The target is UPF0102 protein BN622_01259, from Oscillospiraceae.

Target sequence: MQQSRSEIGKLGEELTAYYLKRSGYEILRRNFRIKGGEIDIIASKDGIIAFVEVKTRDISAFEHGAQAVNVRKRSLIIRAAQEYSYRYPHEMQPRFDVAEVTVRDGRAVGLKYFDNAFCAESDSSL

The binder is a minibinder of 79 residues.

Starting binder sequence: QEIRFRDADELSPSLREELEAAGREHLKEDLEVYTVSEDGNRYLALAATKDGKRYLLAMKEENGKITVLEVSTPYALPQ

Modelled complex:
């Protein structure tokens, strides 16, 4: 039985959380939302705080290939990360990561993880 | 860096049965494993019950016995 899009997204988040925990990360927050932005997973390890976007692609519905996080989406994630750090002060170094989860007919095919997939720094203003 | 899965139908019947038995014993629920990632003596299994609950099970084989290390419920509960 084919899963709904919401269920596929939740599977992708659980797989990513498992991957991060097995890799030594502590999960700090899931589904952190602000008006106009959200971060799927926030995790930390060794002085790094990773703000993770989970992309889930269902290749059984083959209409689009995997897509990079576009510029607009990056801006929204960065805004949410800034709000998180304001609400929950820390001294960790931020990193923006992407997890790519591929499914077929409701079954997981794999997960690829891209650390440092994009950067918040624009022109060395900080 | 990567997790790779294959269908449980590609596993030997005995391995599939062992993974399912470990999951059933741990959760006290009847379930079927439908996809598995294998890494050495460790397994990551997706399992489903008849009433639509789904579980992500982290398991290991040690001394010929498979035990559950961690359970996640990515789909949570039925509506």
């Amino acid at each position: 039985m084919q899963q709904s899009r919401s269920e596929i997204g939740k599977l992708g988040e659980e797989l990513t959380a498992y991957y991060l925990k097995r890799s030594g990360y502590e999960i700090l927050r899931r589904n952190f939302r602000i008006k106009g932005g959200e971060i799927d997973i926030i995790a930390s390890k060794d002085g790094i705080i990773a703000f993770v976007e989970v992309k889930t692609r269902d290749i059984s519905a083959f209409e689009h290939g995997a897509q990079a996080v576009n510029v607009r989406k990056r801006s929204l994630i960065i805004r949410a990360a800034q709000e998180y750090s304001y609400r929950y002060p820390h001294e960790m170094q931020p990193r923006f990561d992407v997890a790519e989860v591929t499914v077929r007919d409701g079954r997981a095919v794999g997960l690829k993880y891209f650390d440092n997939a994009f950067c918040a720094e624009s022109d060395s203003s900080l | 860096q990567e997790i790779r899965f294959r269908d449980a139908d590609e596993l030997s019947p005995s391995l599939r049965e062992e993974l399912e038995a470990a999951g059933r014993e741990h959760l006290k629920e009847d379930l079927e494993v439908y996809t598995v990632s294998e890494d050495g003596n460790r397994y990551l299994a997706l399992a489903a019950t008849k009433d639509g609950k789904r579980y992500l099970l982290a398991m290991k084989e040690e001394n010929g016995k498979i035990t559950v290390l961690e359970v996640s419920t990515p789909y949570a509960l039925p509506q």

The site on the target combines a helical surface with a strand. The helical part presents nonpolar L11 and L15, aromatic Y18 and Y19, and charged E7, K10, E14, K21 and R22, while the strand runs from R107 to Y113. The binder's first strand pairs with that strand through backbone hydrogen bonds, and its later strands lay side chains across the site.

Every structure here is modelled, and every effect on binding comes from a calculation on the interface rather than from an experiment. Each trial mutates the parent sequence, meaning the best binder so far, and mutations are carried forward only when the variant comes out ahead.

## Trial 1: T35->Q

What happens when a threonine in the binder's second strand becomes a longer, still polar glutamine?

Result: Predicted affinity rises, and T35->Q enters the parent sequence. Threonine only grazes target A108, whereas glutamine hydrogen-bonds to that residue's backbone and lies against target R107. Its extra reach may explain the gain, though binder Q1, E2 and I3 also pick up contacts.

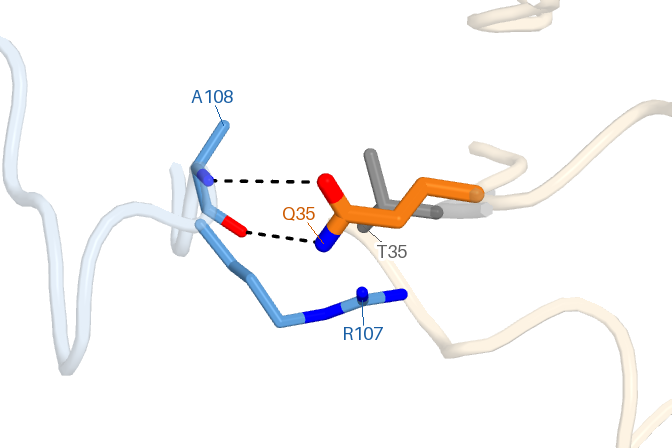
T35->Q beside target R107 and A108, with the old side chain in gray, the new one in orange and target residues in blue. Throughout, dashed lines are the polar contacts of just the one model drawn; a bond that most other predictions lack is treated as absent in the text.

## Trial 2: Q35->L

How does leucine, similar in size but nonpolar, fare at the same position?

Result: It comes out far behind in the prediction. Leucine's side chain cannot hydrogen-bond to the backbone of target A108, and it hardly meets R107. Binder E2 also loses its backbone pairing with target L111, so the cost may extend beyond the mutated residue.

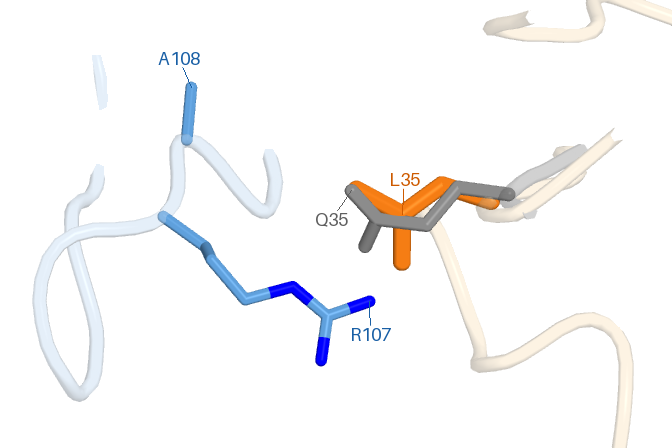
Q35->L next to target R107 and A108.

## Trial 3: F5->K

What follows when lysine replaces a phenylalanine in the binder's first strand?

Result: Predicted affinity falls steeply, and the binder can no longer be placed reliably. In the parent sequence, F5 rests against target L15, A108 and V109 and shares a backbone hydrogen bond with V109. A charged side chain probably suits this nonpolar patch poorly.

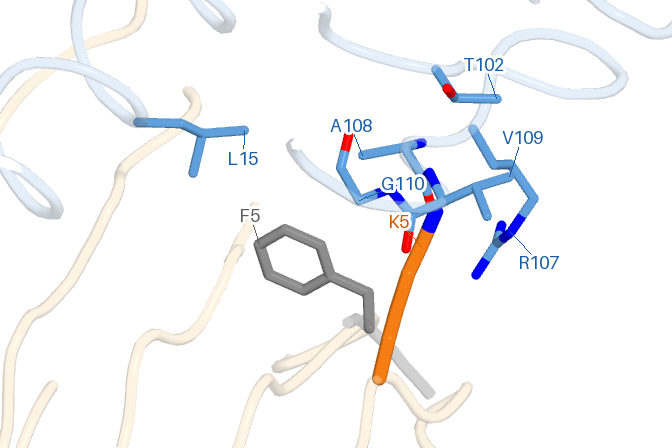
F5->K, with the variant laid onto the earlier design's pose, near target L15, A108 and V109.

## Trial 4: I3->L

Does moving a side chain's branch point matter in the first strand?

Result: Predicted affinity holds about level, so I3 stays. Leucine keeps the contacts with target L15 and L111, including the backbone bond to L111, and adds Y18. Contacts elsewhere are both gained and lost. Either aliphatic shape appears to fit.

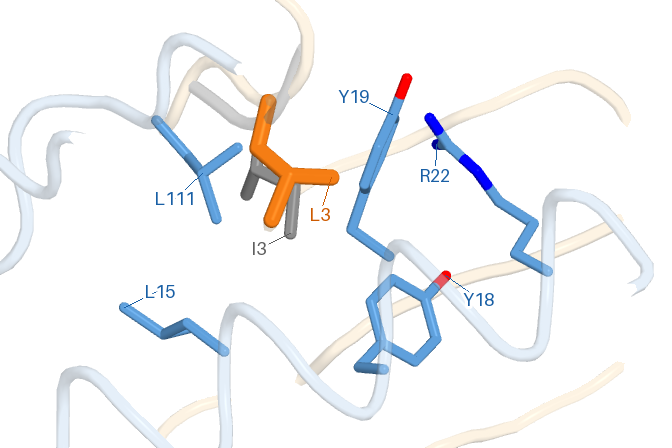
I3->L among target L15, Y18, Y19 and L111.

## Trial 5: R4->H + L56->A

What comes of pairing a histidine in the first strand with a small alanine in the fourth?

Result: The pair is expected to hurt binding. Binder position 4 only skims target V109 and G110 with either side chain. Binder L56 lies against target E14 and L15, while alanine makes no lasting contact. That loss is the likelier cause, although this trial cannot separate the mutations.

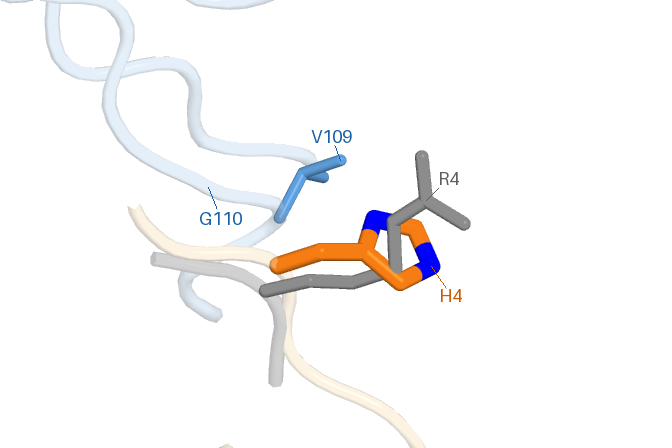
R4->H alongside target V109 and G110.

## Trial 6: Y75->R

How does the binder respond to arginine in place of a fifth-strand tyrosine?

Result: The prediction hardly moves, and Y75 is retained. Tyrosine hydrogen-bonds to target Q3 and touches E7 and L11, while arginine keeps only E7. A positive charge near that glutamate might offset the losses, though no salt bridge appears.

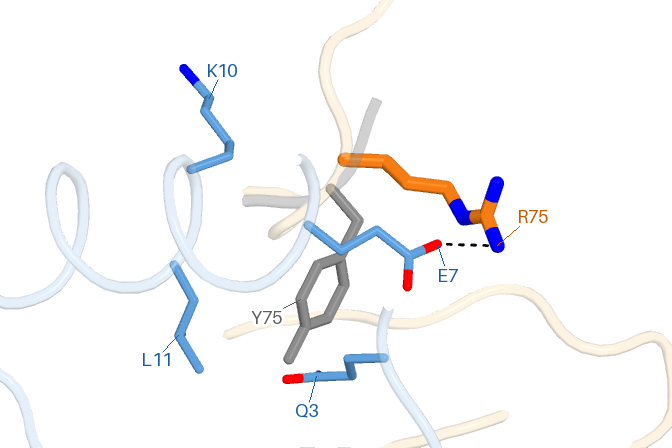
Y75->R with target Q3, E7, K10 and L11.

## Trial 7: R4->Y + L56->Y

What if binder positions 4 and 56, in the first and fourth strands, both become tyrosine?

Result: Predicted affinity falls sharply. Binder Y4 remains at the margin, and Y56 meets target L11 and E14 but gives up L15. Binder I3 also loses target L15 while gaining Y18 and Y19, and binder P74 loses target L11 and E14. The larger ring at 56 may disturb how the sheet sits on the helix.

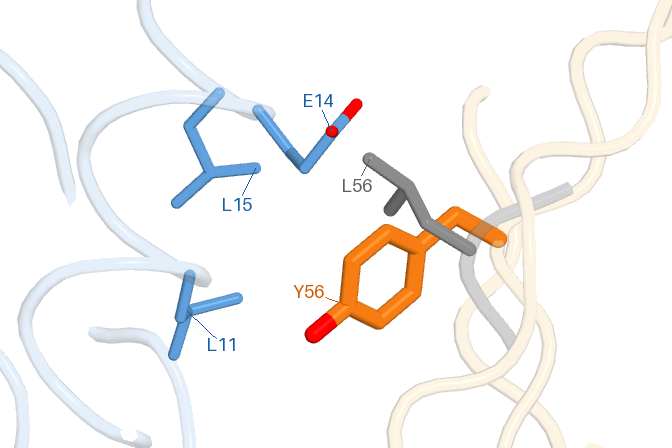
L56->Y facing target L11, E14 and L15.

## Trial 8: R4->L + L56->Q

How do a nonpolar leucine and a polar glutamine fare at those two positions?

Result: The variant comes out behind in the prediction. Binder position 4 again contributes little contact. Binder Q56 touches target E14 and hydrogen-bonds to its backbone, but leaves L15. The new bond seems not to repay the lost nonpolar contact, though R4->L may share responsibility.

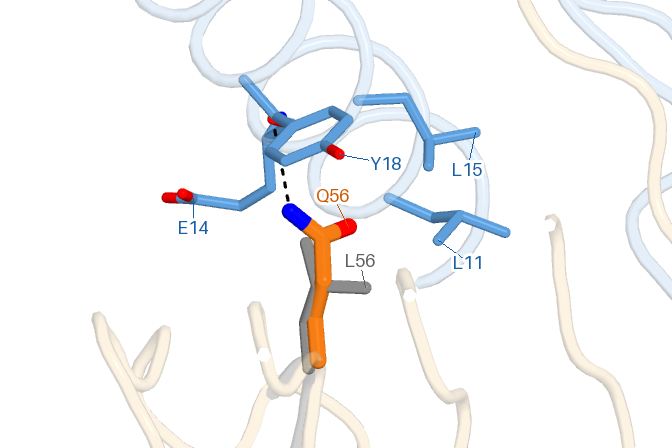
L56->Q near target L11, E14, L15 and Y18.

## Trial 9: Y34->W

What does a larger aromatic side chain do in the second strand?

Result: Predicted binding is essentially unchanged, so Y34 remains. Tryptophan reaches target M1, but a backbone hydrogen bond to target R107 disappears, as does binder Q35's contact with that arginine. The changes may roughly cancel.

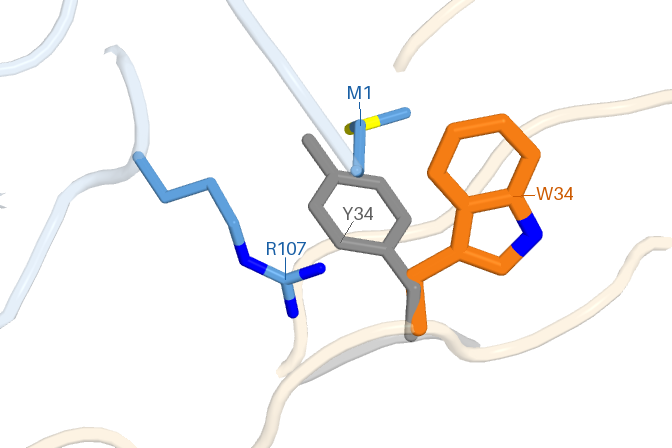
Y34->W with target M1 and R107.

## Trial 10: R42->H + S72->K

What is the effect of histidine in the third strand together with lysine in the fifth?

Result: The pair comes out ahead in the prediction, and both mutations join the parent sequence. Binder R42 only brushes target Y18 and R22, whereas histidine sits against R22 and hydrogen-bonds to it. Binder K72 makes fuller contact with target E14 than serine does, while binder L56 loses its own. Removing a positive charge near arginine and adding one near glutamate both make chemical sense, but neither can be credited alone.

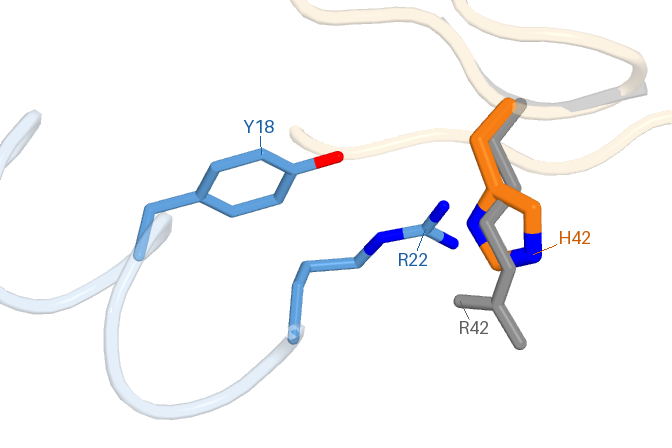
R42->H beside target Y18 and R22.

## Trial 11: T73->L

Does turning a fifth-strand threonine into leucine make a difference?

Result: The variant roughly ties with the parent sequence in the prediction and is set aside. Leucine reaches target K10, where threonine has no consistent partner. Touching a flexible lysine may simply be worth little.

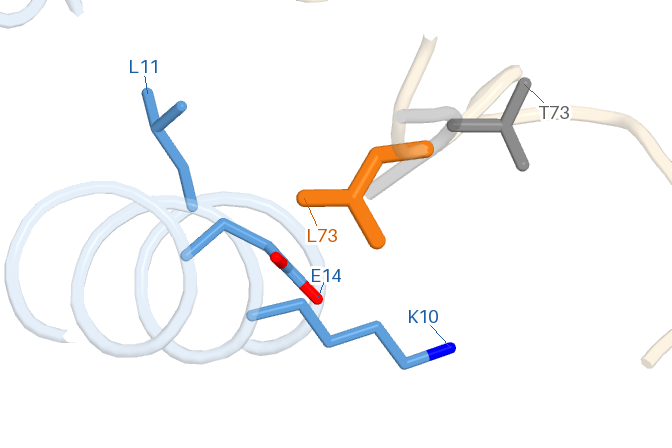
T73->L near target K10, L11 and E14.

## Trial 12: Q1->N + R54->Y

What happens with a shorter amide at the binder's N terminus and tyrosine in its fourth strand?

Result: Together they are expected to hurt binding badly. Binder position 1 trades target K112 for Y19 and a backbone bond with Y113. Binder position 54 gives up target M1 and a salt bridge with E7, touching Q3 instead. The lost charge pair is a plausible cause, but it is not tested alone.

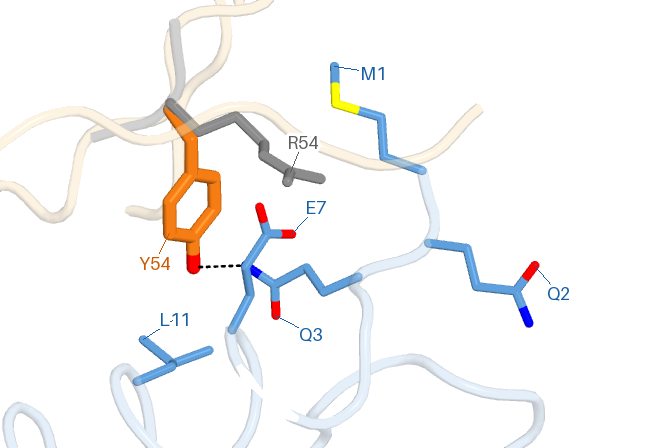
R54->Y among target M1, Q3, E7 and L11.

## Trial 13: H42->D

How does a negative charge fare at position 42 in the binder's third strand?

Result: Predicted affinity stays about the same, and H42 is kept. Aspartate still lies against target R22, with a salt bridge in place of histidine's hydrogen bond. Either kind of polar partner seems to suit this arginine.

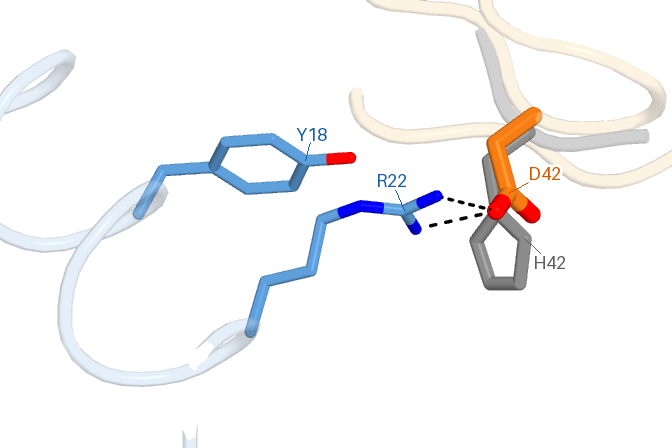
H42->D next to target Y18 and R22.

## Trial 14: L44->F + R54->Y

What do aromatic side chains in the third and fourth strands do together?

Result: This variant lands far behind in the prediction, with no dependable bound arrangement. In the parent sequence, binder L44 meets target Y18 and binder R54 pairs with target E7. Both trials containing R54->Y fare very poorly, which casts suspicion on it, but crowding by phenylalanine could also contribute.

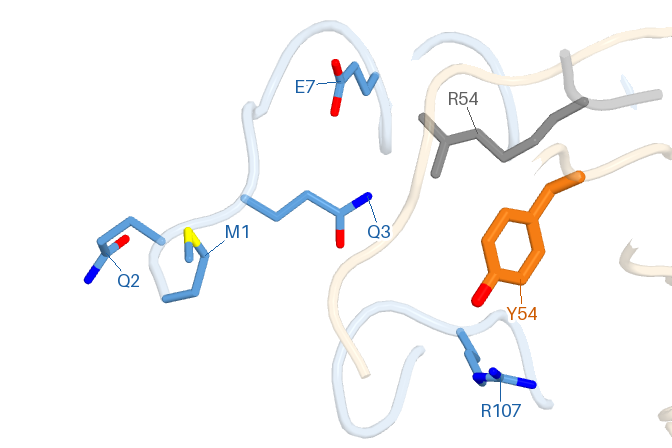
R54->Y with target M1, Q3, E7 and R107.

## Trial 15: Q35->A + L77->I

What if the second-strand glutamine shrinks to alanine while a leucine in the binder's tail becomes isoleucine?

Result: Predicted binding shows no real change, and neither mutation is adopted. Alanine loses the contacts with target R107 and A108, and binder position 77 has no regular partner before or after. Unless isoleucine somehow compensates, glutamine's hydrogen bond is dispensable here. The contacts do not fully explain why alanine is tolerated when leucine is so costly.

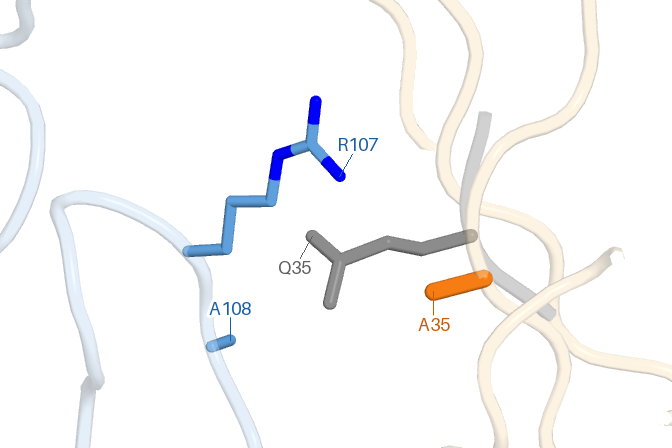
Q35->A beside target R107 and A108.

## Trial 16: L56->S

How does a small, polar serine do as the sole change in the fourth strand?

Result: Predicted affinity falls. Binder L56 rests on target L15, while serine holds no stable contact. This trial isolates position 56, and every replacement tried there loses L15, suggesting that leucine's size and nonpolar surface both matter.

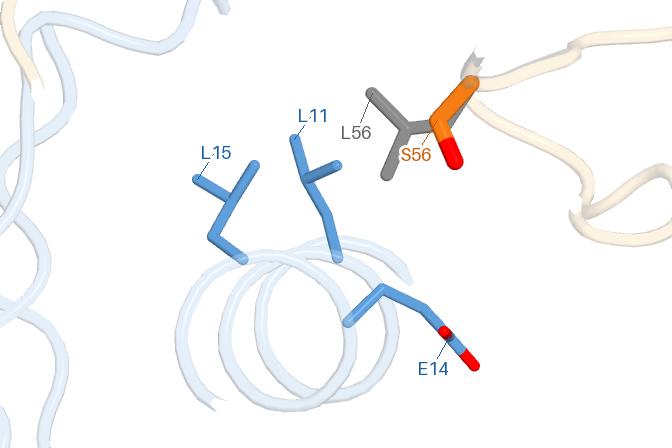
L56->S opposite target L11, E14 and L15.

## Trial 17: L44->E + K72->R

What follows from glutamate in the third strand and arginine in the fifth?

Result: Predicted affinity falls a long way, and the binder's placement becomes uncertain. In the parent sequence, binder L44 touches target Y18 and binder K72 touches target E14. Arginine preserves lysine's charge, so putting an acid in leucine's nonpolar position is the likelier problem, though that remains an inference.

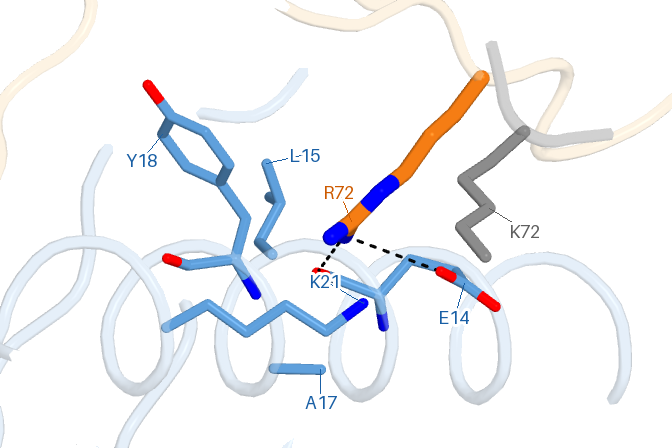
K72->R near target E14, Y18 and K21.

## Trial 18: P74->L

What happens when leucine replaces the proline in the fifth strand?

Result: The mutation is expected to help binding and becomes part of the parent sequence. Proline touches target K10 and L11, and leucine only L11, so the contacts alone do not explain the gain. Leucine may fit L11 more snugly, and it restores a backbone NH that could favor a regular strand.

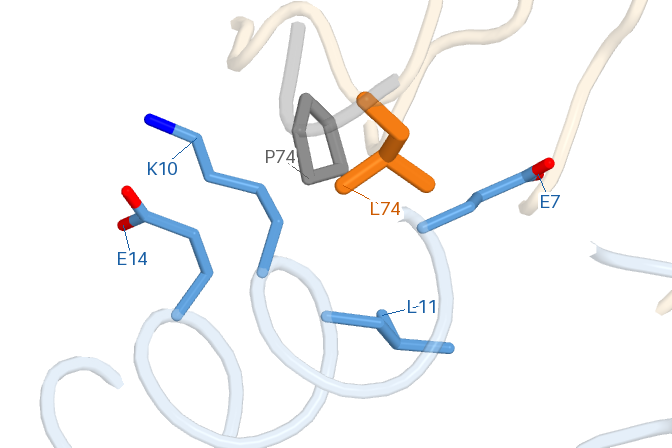
P74->L among target E7, K10, L11 and E14.

## Trial 19: H42->R + L44->V

How does the third strand fare with its original arginine and a smaller valine nearby?

Result: The pair comes out behind in the prediction and is dropped. Valine still reaches target Y18. Binder R42 loses histidine's hydrogen bond and brings a positive charge close to target R22, while binder K72 ends up near target K21. Repulsion is a reasonable explanation, although the shorter valine may contribute.

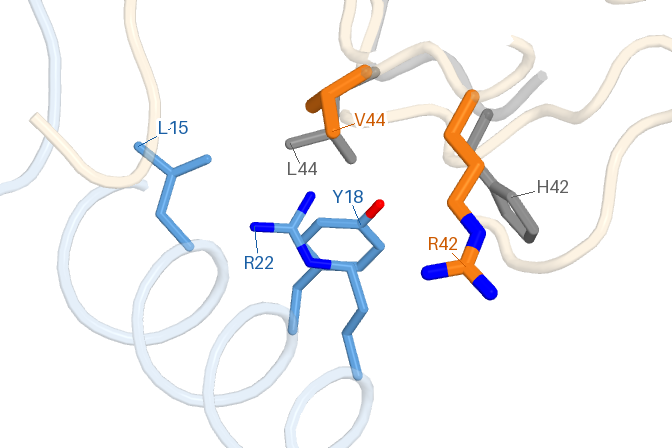
H42->R + L44->V with target L15, Y18 and R22.

## The final design

The best design carries T35->Q + R42->H + S72->K + P74->L. It comes out far ahead of the starting binder in the prediction, and its interface is modelled with confidence.

Final binder sequence: QEIRFRDADELSPSLREELEAAGREHLKEDLEVYQVSEDGNHYLALAATKDGKRYLLAMKEENGKITVLEVKTLYALPQ

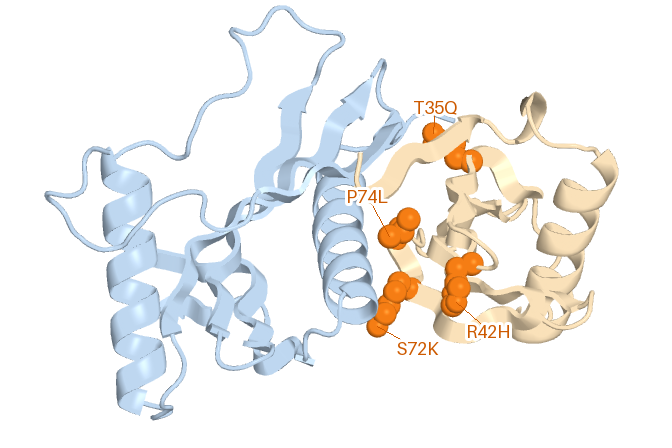
The whole final complex, with the target in pale blue, the binder in pale orange and side chains that differ from the start as orange spheres.

## What this target wants from a binder

The predictions favor a first strand that pairs with the backbone of target V109 and L111, beside a nonpolar core. On the binder, that means phenylalanine at 5, isoleucine or leucine at 3, and leucine at 56, all meeting target L15, plus leucine at 74 against target L11. Leucine also looks safest at 44, against target Y18, though it is only varied in pairs.

Around this core, the predictions favor complementary polar residues: histidine or aspartate at binder position 42 for target R22 and, on evidence from paired mutations, lysine at 72 near target E14 and arginine at 54 for target E7. Glutamine at binder position 35 does better than threonine, although alanine appears tolerated. The substitutions tried at binder positions 34, 73 and 75 matter little.

The predictions argue against lysine at binder position 5, leucine at 35, and small or polar residues at 56. With less certainty, they also discourage an acid at 44, aromatic bulk at 44 or 56, tyrosine at 54, and a positive charge facing target R22.